The target is the CRISPR-associated endoribonuclease Cas2 from Epsilonproteobacteria.

Target sequence: MKLHDYIICYDISDKKRLVKISKLLEKTAARIQYSIYFYPKVAKECIDDLVEKLNKLINQEEDDIRIYKIDIKNSIHLKSGIDLQNPFVI

Starting nanobody, numbered sequentially along the chain: EVQLVESGGGVVQPGGSLRLSCAASGFTGNPLIMLWYRQAAGIERELIASIDMGGSPDYVDSVKGRFTISRDNSENTMYLQMNSLRAEDTGLYYCAAATFDARRGELYEYWGQGTLVTVSS

Computed backbone of the complex, before any changes:
Amino acid sequence: MKLHDYIICYDISDKKRLVKISKLLEKTAARIQYSIYFYPKVAKECIDDLVEKLNKLINQEEDDIRIYKIDIKNSIHLKSGIDLQNPFVI
Amino acid sequence: EVQLVESGGGVVQPGGSLRLSCAASGFTGNPLIMLWYRQAAGIERELIASIDMGGSPDYVDSVKGRFTISRDNSENTMYLQMNSLRAEDTGLYYCAAATFDARRGELYEYWGQGTLVTVSS
């Protein structure tokens, strides 16, 4: 059994469906950005089960969910924002 | 301090059953995933079952239908029910768990010390 790390990205047009999808993802994955979750060390049957559940919740014509397998070890995380520090620092 | 403590190992005859437990402590929430590994003498540690925070399980083919993984998030405990045990199931069984620090972008892995399962006549 091979384990993979996934990110789950979504753009959901309806606010009620958005709430349902985010609640589903919070049960199993970690939120890393507004509409992005990280689902680590997942085997095939777990990801297939999640896909089945997501398919029941989305509107096939309006919603967009993408799931990417990633290599977390070789990924880059930069801290957000420009830290100008104290502008009066000499 | 994060700790994983396995229990429930022992000696059993072929065709018998055992139930392993893994008590997790020191986590600030529930681990995203918990896993069982086993290691036979002279062989690399192999993943045999996993279960995500929502309770979705996965198994390697060699144990599918014989082993059942479960977790109780209120007790922060994972179980492995092992039925129809075979001699090749003999080995040291390890509990593992993973958490993710979203601020650092870091995946943390934790391991128990293992519990011995011996299947012999």

Every structure and every effect on binding described here is computed, not measured.

## Candidate 1: M53I

What does M53I, in the binder's CDR2, do to affinity for the target?

Prediction: It reduces it.

In the starting design, our baseline, M53 rests against the target's helix residues K27 and T28. With isoleucine, the binder cannot be placed reliably. Both side chains are hydrophobic, so the difference may be shape: methionine is long and flexible, while isoleucine branches next to the backbone.

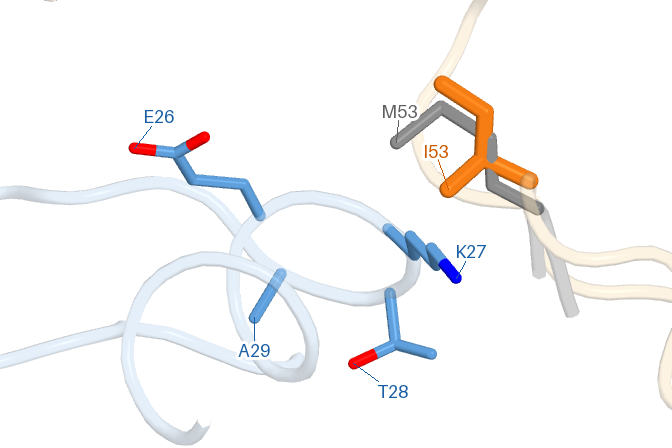
M53I beside target K27 and T28, with the old side chain gray, the new one orange and target residues blue. The close-ups each come from a single predicted structure, whose polar contacts are dashed; the description keeps to bonds found in a majority of the models.

## Candidate 2: G54K

Is binding worse or better with G54K, next along CDR2?

Prediction: Worse.

The binder's G54 makes a backbone-to-backbone hydrogen bond with target K27, whereas the lysine variant has no dependable modelled position. Glycine may permit a close approach that a long, positive side chain hinders, especially beside a target lysine.

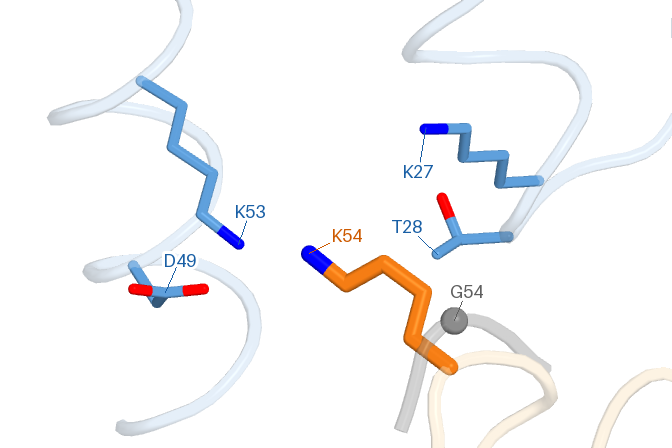
G54K with target K27, T28, D49 and K53.

## Candidate 3: F100K

Does F100K, in CDR3, raise, lower or preserve binding?

Prediction: It lowers it.

The binder's F100 lies on a hydrophobic patch formed by target strand residues A30, I32 and F38. Where the variant sits is uncertain, but lysine would bring a charge to side chains that cannot compensate for it, a plausible reason for the loss.

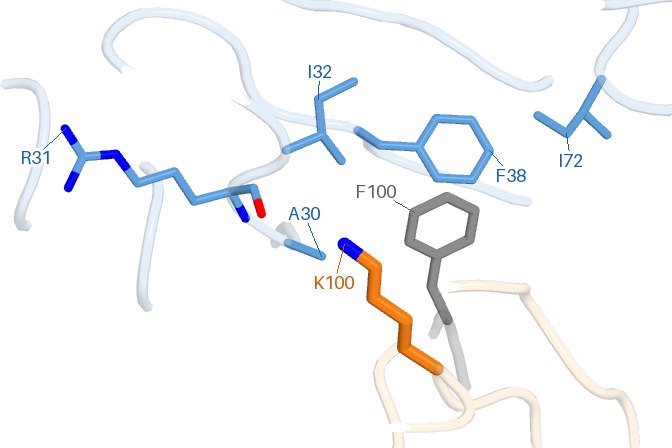
F100K laid onto the baseline pose, with target A30, I32 and F38.

## Candidate 4: M53V

Would we expect the CDR2 variant M53V to bind less well than the baseline?

Prediction: Yes, weaker binding is expected.

The methionine that meets target K27 and T28 is gone again, and no trustworthy arrangement emerges. Valine shares isoleucine's early branch and is shorter still, which supports the idea that this position needs reach or flexibility.

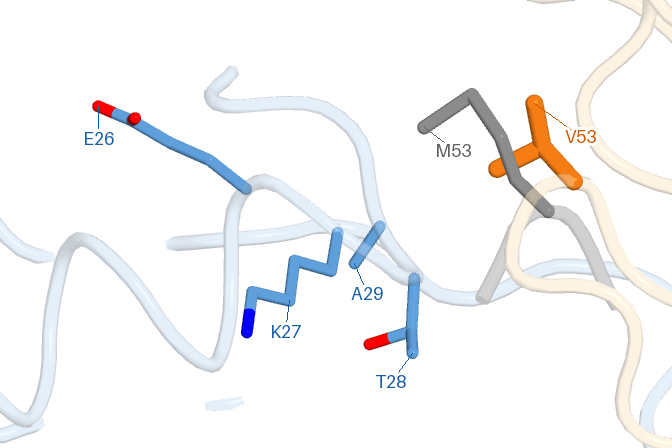
M53V with target E26, K27, T28 and A29.

## Candidate 5: F100I

Does F100I in CDR3 improve binding, or is it a liability?

Prediction: It is a liability.

Isoleucine keeps the position hydrophobic, yet the binder's placement becomes uncertain. Hydrophobicity alone seems insufficient for target A30, I32 and F38, which a broad, flat ring may span more effectively.

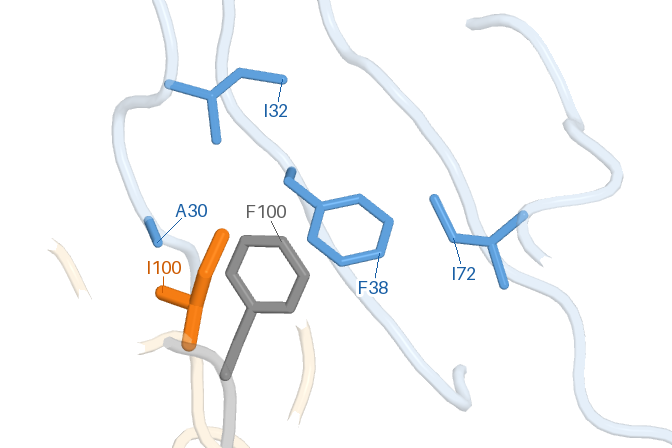
F100I with target A30, I32, F38 and I72.

## Candidate 6: F100N

What happens to affinity with F100N at the same position?

Prediction: It falls.

A small polar amide replaces the ring, and no convincing complex results. Asparagine would probably cover less of target A30, I32 and F38, whose side chains offer it no hydrogen bonds.

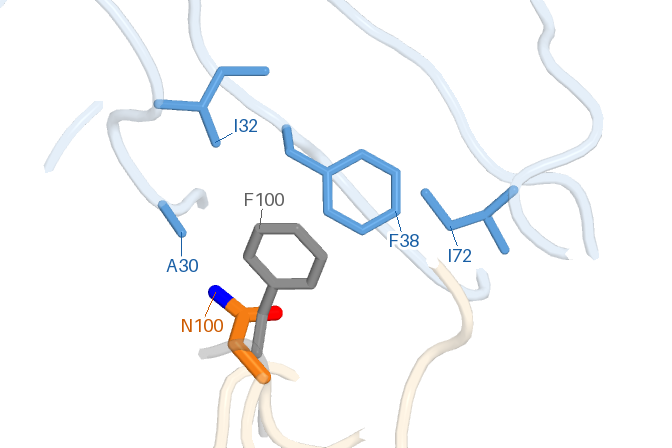
F100N laid onto the baseline pose, with target A30, I32, F38 and I72.

## Candidate 7: P57E

Is binding better or worse with P57E in CDR2?

Prediction: Worse.

The binder's P57 only grazes target C46, and the variant cannot be positioned with confidence, so contacts explain little. The added negative charge may be unwelcome in a loop already carrying D52 and D58, the latter close to target E45.

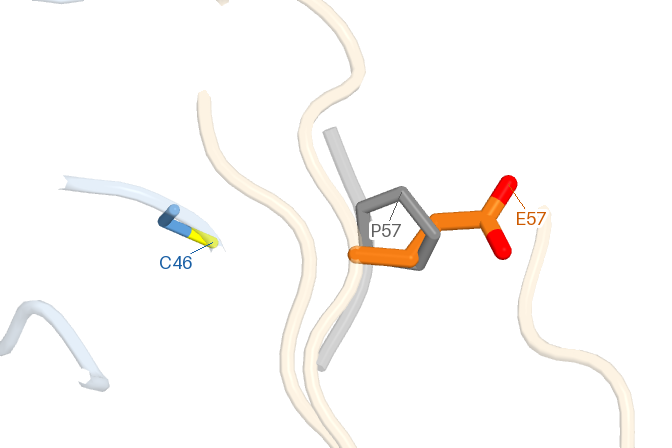
P57E laid onto the baseline pose, with target C46.

## Candidate 8: Y59D

Does Y59D, also in CDR2, raise, lower or preserve binding?

Prediction: It lowers it.

The binder's Y59 makes only glancing contact with target M1 and E45, and the variant's placement is unresolved. Aspartate might repel target E45, or tyrosine might support the binder's own fold; the contacts do not decide the matter.

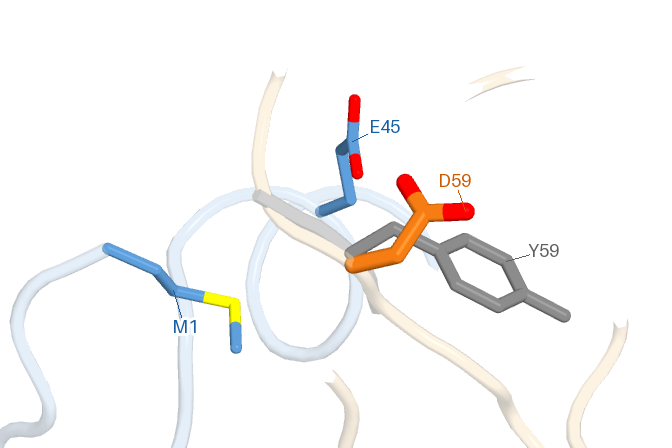
Y59D laid onto the baseline pose, with target M1 and E45.

## Candidate 9: D52Y

Should we anticipate weaker binding from the CDR2 substitution D52Y?

Prediction: No, comparable binding is anticipated.

The binder's D52 touches target T28 and hydrogen-bonds to target Y39. With tyrosine, the binder docks differently, and Y52 bonds to the backbone of target L84. The similar result therefore does not show that tyrosine fits the original site. The baseline keeps D52.

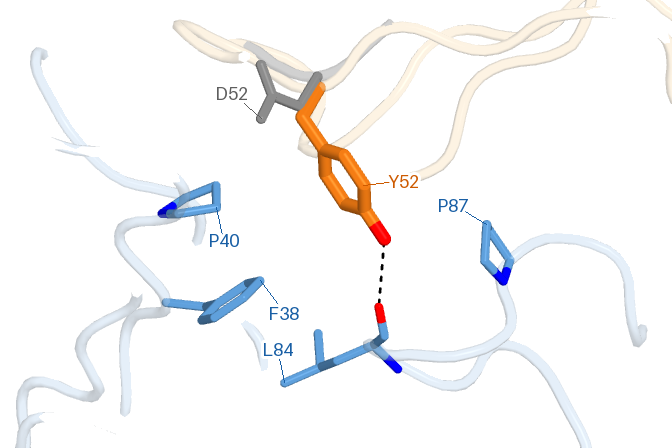
D52Y with the old binder laid onto the new pose, beside target F38, P40, L84 and P87.

## Candidate 10: R104Y

Is R104Y in CDR3 an improvement or a liability?

Prediction: A liability.

The binder's R104 hydrogen-bonds to target H77 through its backbone. Tyrosine could in principle do the same, yet the variant finds no reliable placement. That bond alone does not explain the loss; arginine's charge or its influence on the loop may matter.

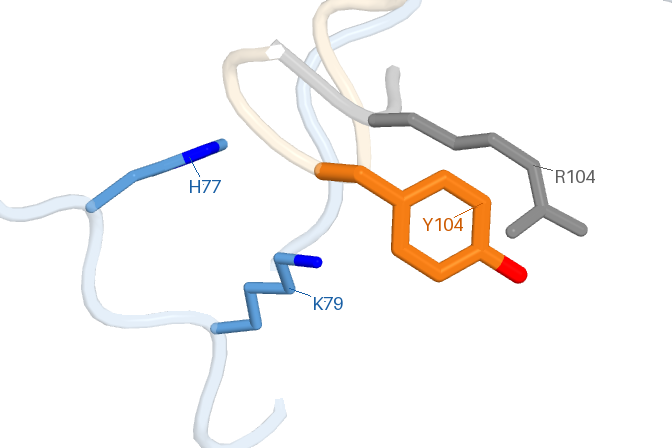
R104Y with target H77 and K79.

## Candidate 11: G105T

Does G105T, next along CDR3, strengthen, weaken or preserve binding?

Prediction: It roughly preserves it.

The binder's G105 bonds to target H77 through its backbone. Threonine also hydrogen-bonds there and nestles against target I72 and H77, but the neighbouring bond from binder R104 disappears. Gain and loss may cancel, and the starting design remains the baseline.

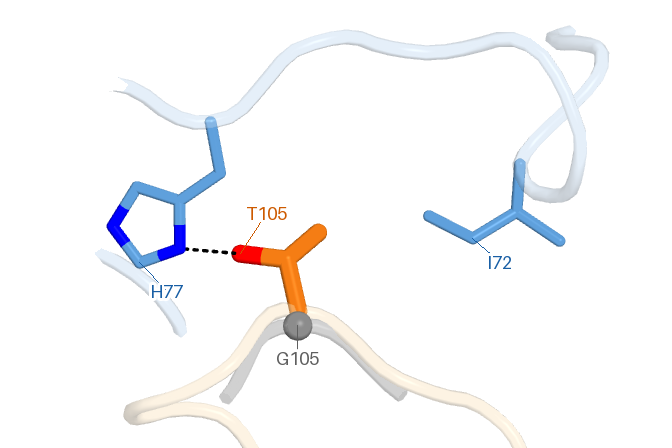
G105T with target I72 and H77.

## Candidate 12: I33V

Would we expect I33V, in CDR1, to bind less well than the baseline?

Prediction: No, far better binding is expected.

Both isoleucine and valine sit against target K41, while binder L107 loses its contact with that lysine. These contacts do not explain so large a gain. Perhaps a side chain smaller by one carbon lets the target loop settle more comfortably. V33 is carried forward into the new baseline.

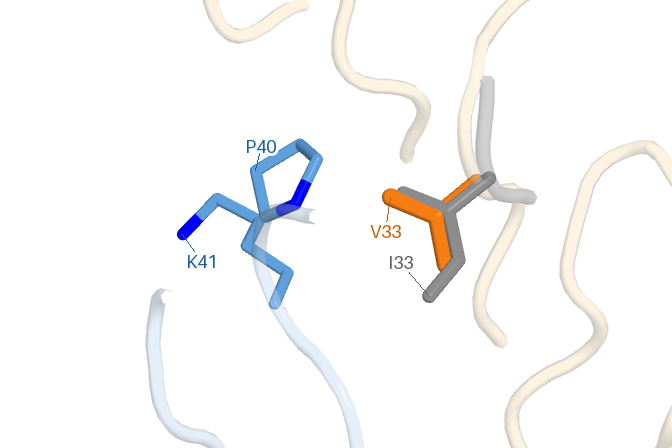
I33V with target P40 and K41.

## Candidate 13: D58N

What does D58N in CDR2 do to affinity?

Prediction: It raises it.

The binder's D58 contacts target M1, A43 and E45, bonding to the backbone of that glutamate while lying near its negative charge. Asparagine keeps the contacts with target M1 and A43 and gives up those with E45. In this version of the loop, relief from repulsion may outweigh the lost bond. N58 joins the baseline.

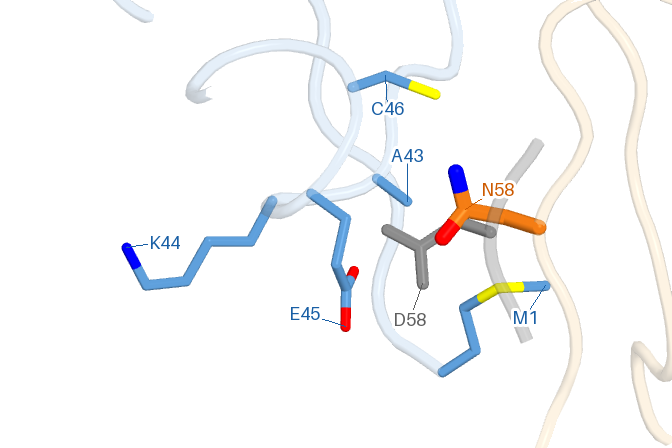
D58N with target M1, A43 and E45.

## Candidate 14: F100M

Is binding worse or better with F100M in CDR3?

Prediction: Far worse.

In the current baseline, F100 reaches target A30, I32, F38 and I72; methionine retains only F38. Binder G105 also loses its bond to target H77, and binder L107 its contact with target I72. The ring may both cover the patch and hold the rest of CDR3 in place.

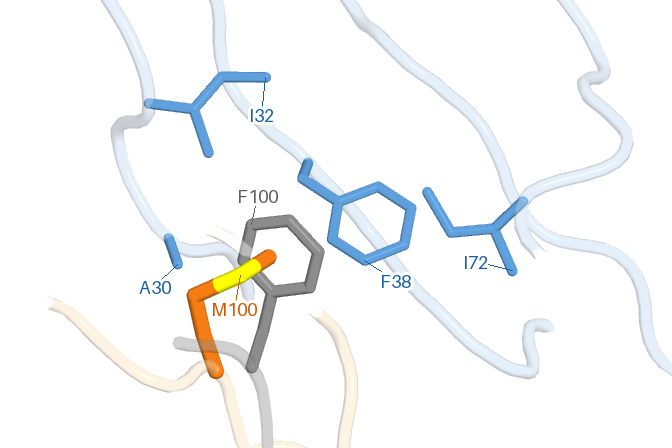
F100M with target A30, I32, F38 and I72.

## Candidate 15: V33A, G54L, R103Y

Do V33A, G54L and R103Y, one in each CDR, together raise, lower or preserve binding?

Prediction: They lower it greatly.

The binder's A33 scarcely reaches target K41, which valine contacted. Its L54 leans on target K27 and T28 without glycine's backbone bond. Its Y103 meets target G81, where arginine only brushed target H77, K79 and G81. Binder D52 and A98 also lose contact with target T28 and K41, respectively. Looser packing and the missing bond are plausible causes, but no single substitution can be blamed, and none is kept.

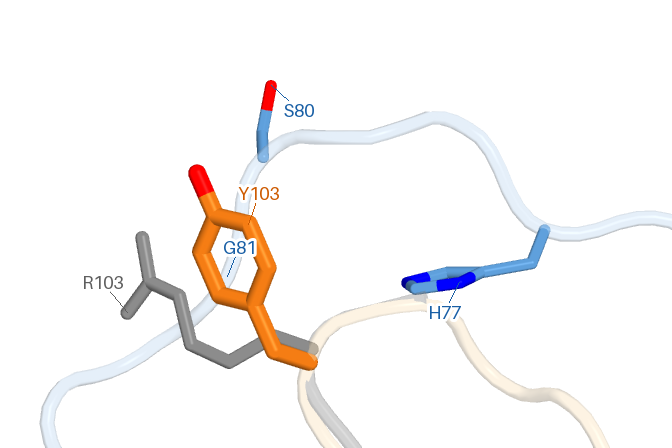
R103Y with target H77, S80 and G81.

## Candidate 16: L32Y, R104Q, L107Y

Would we anticipate weaker binding with L32Y in CDR1 plus R104Q and L107Y in CDR3?

Prediction: Yes, weaker binding is anticipated.

Both tyrosines extend the leucines' contacts: binder Y32 adds target T28 to A29, A30 and P40, and binder Y107 adds target F38 to P40 and I72. Binder Q104 lacks arginine's backbone bond to target H77, although binder E106 gains a bond to that histidine.

Meanwhile, binder D52, A98 and F100 lose their packing against target T28, K41 and F38, respectively. The larger rings may displace useful neighbours, though the three effects cannot be separated. The baseline stands.

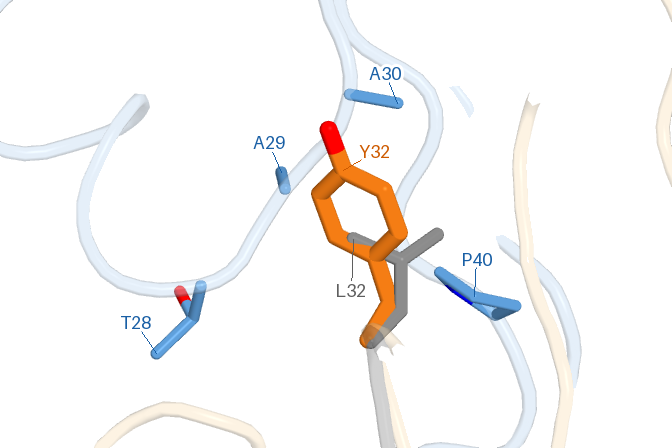
L32Y with target T28, A29, A30 and P40.

## Candidate 17: P57A, N58D, F100Y

Do P57A and N58D in CDR2, with F100Y in CDR3, improve binding, or are they a liability?

Prediction: They improve it greatly.

The binder's A57, like the proline before it, hardly meets the target. Its restored D58 contacts target M1, A43 and E45 and now bonds to the backbones of both target K44 and E45. Its Y100 still covers target A30, I32 and F38, though no longer I72. Binder L35, M53 and S56 gain contacts with target L3, K27 and C46, respectively, while binder D52 and L107 lose those with target T28 and I72.

Why might aspartate suit a position where asparagine was preferred? Removing proline may let it reach a better hydrogen-bonding geometry, offsetting its charge. That is an inference, and the credit belongs to the combination. All three substitutions enter the baseline.

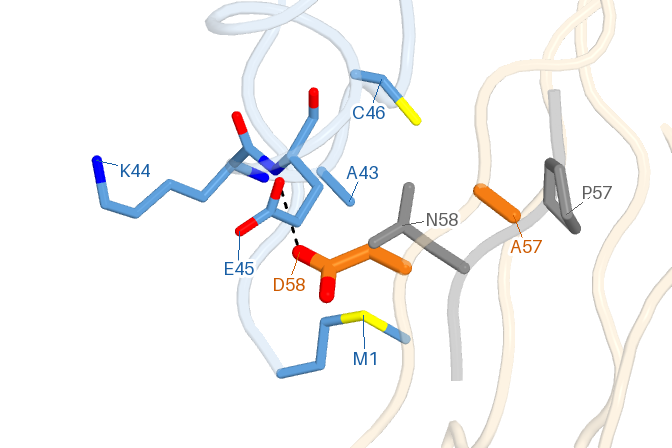
N58D and P57A with target M1, A43, K44, E45 and C46.

## Candidate 18: Y100M

What does Y100M in CDR3 do to affinity?

Prediction: It reduces it sharply.

Methionine keeps target F38 but loses target A30 and I32. Although binder L107 gains contact with target F38, binder A102 and S56 lose their packing against target I32 and D49, and binder D58 loses its bond to target K44. As with F100M, removing the ring seems to unsettle more than its own patch. Y100 stays.

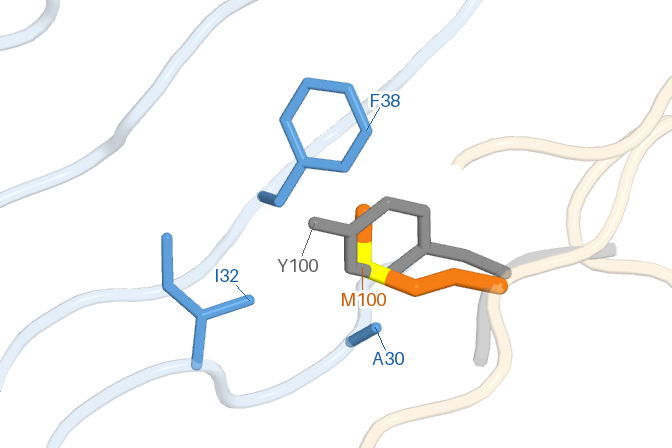
Y100M with target A30, I32 and F38.

## What the target wants

The best design overall is candidate 17, which differs from the start by I33V, P57A and F100Y. It has a confidently modelled interface and is predicted to bind far better than the start.

Final sequence: EVQLVESGGGVVQPGGSLRLSCAASGFTGNPLVMLWYRQAAGIERELIASIDMGGSADYVDSVKGRFTISRDNSENTMYLQMNSLRAEDTGLYYCAAATYDARRGELYEYWGQGTLVTVSS

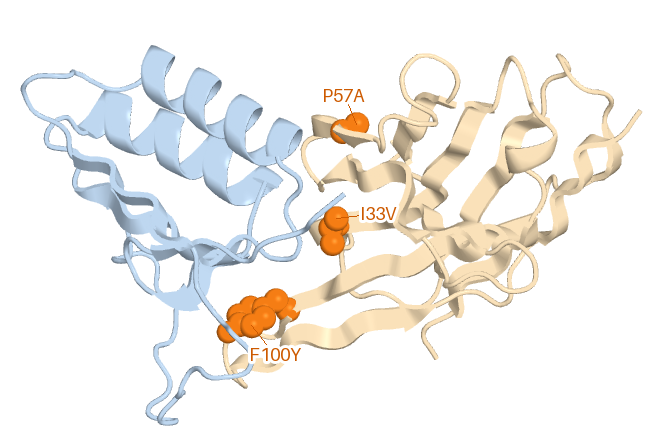
The final complex, with the target pale blue, the binder pale orange and the side chains changed by I33V, P57A and F100Y as orange spheres.

The predictions favor an aromatic ring at binder position 100, spanning target A30, I32 and F38. Phenylalanine and tyrosine both serve, while lysine, asparagine, isoleucine and methionine fare worse. Against target K41, they strongly favor valine over isoleucine at binder position 33; alanine, tried only in combination, appears too short. Binder L32 and L107 meet the adjacent target P40, and binder E109 forms a salt bridge with target K41.

In the binder's CDR2, the predictions favor flexible M53 and small G54 against the target helix at K27 and T28. Position 58 appears to depend on context: asparagine is preferred alongside binder P57, while the best design pairs aspartate with A57 and bonds to the target backbone. In CDR3, it retains R104 and its backbone bond to target H77.

The predictions argue against early branching at binder position 53, lysine at 54, acidic side chains at 57 or 59, and tyrosine at 104. They also caution against adding bulk for its own sake, since a larger side chain can touch more of the target while the interface as a whole does worse.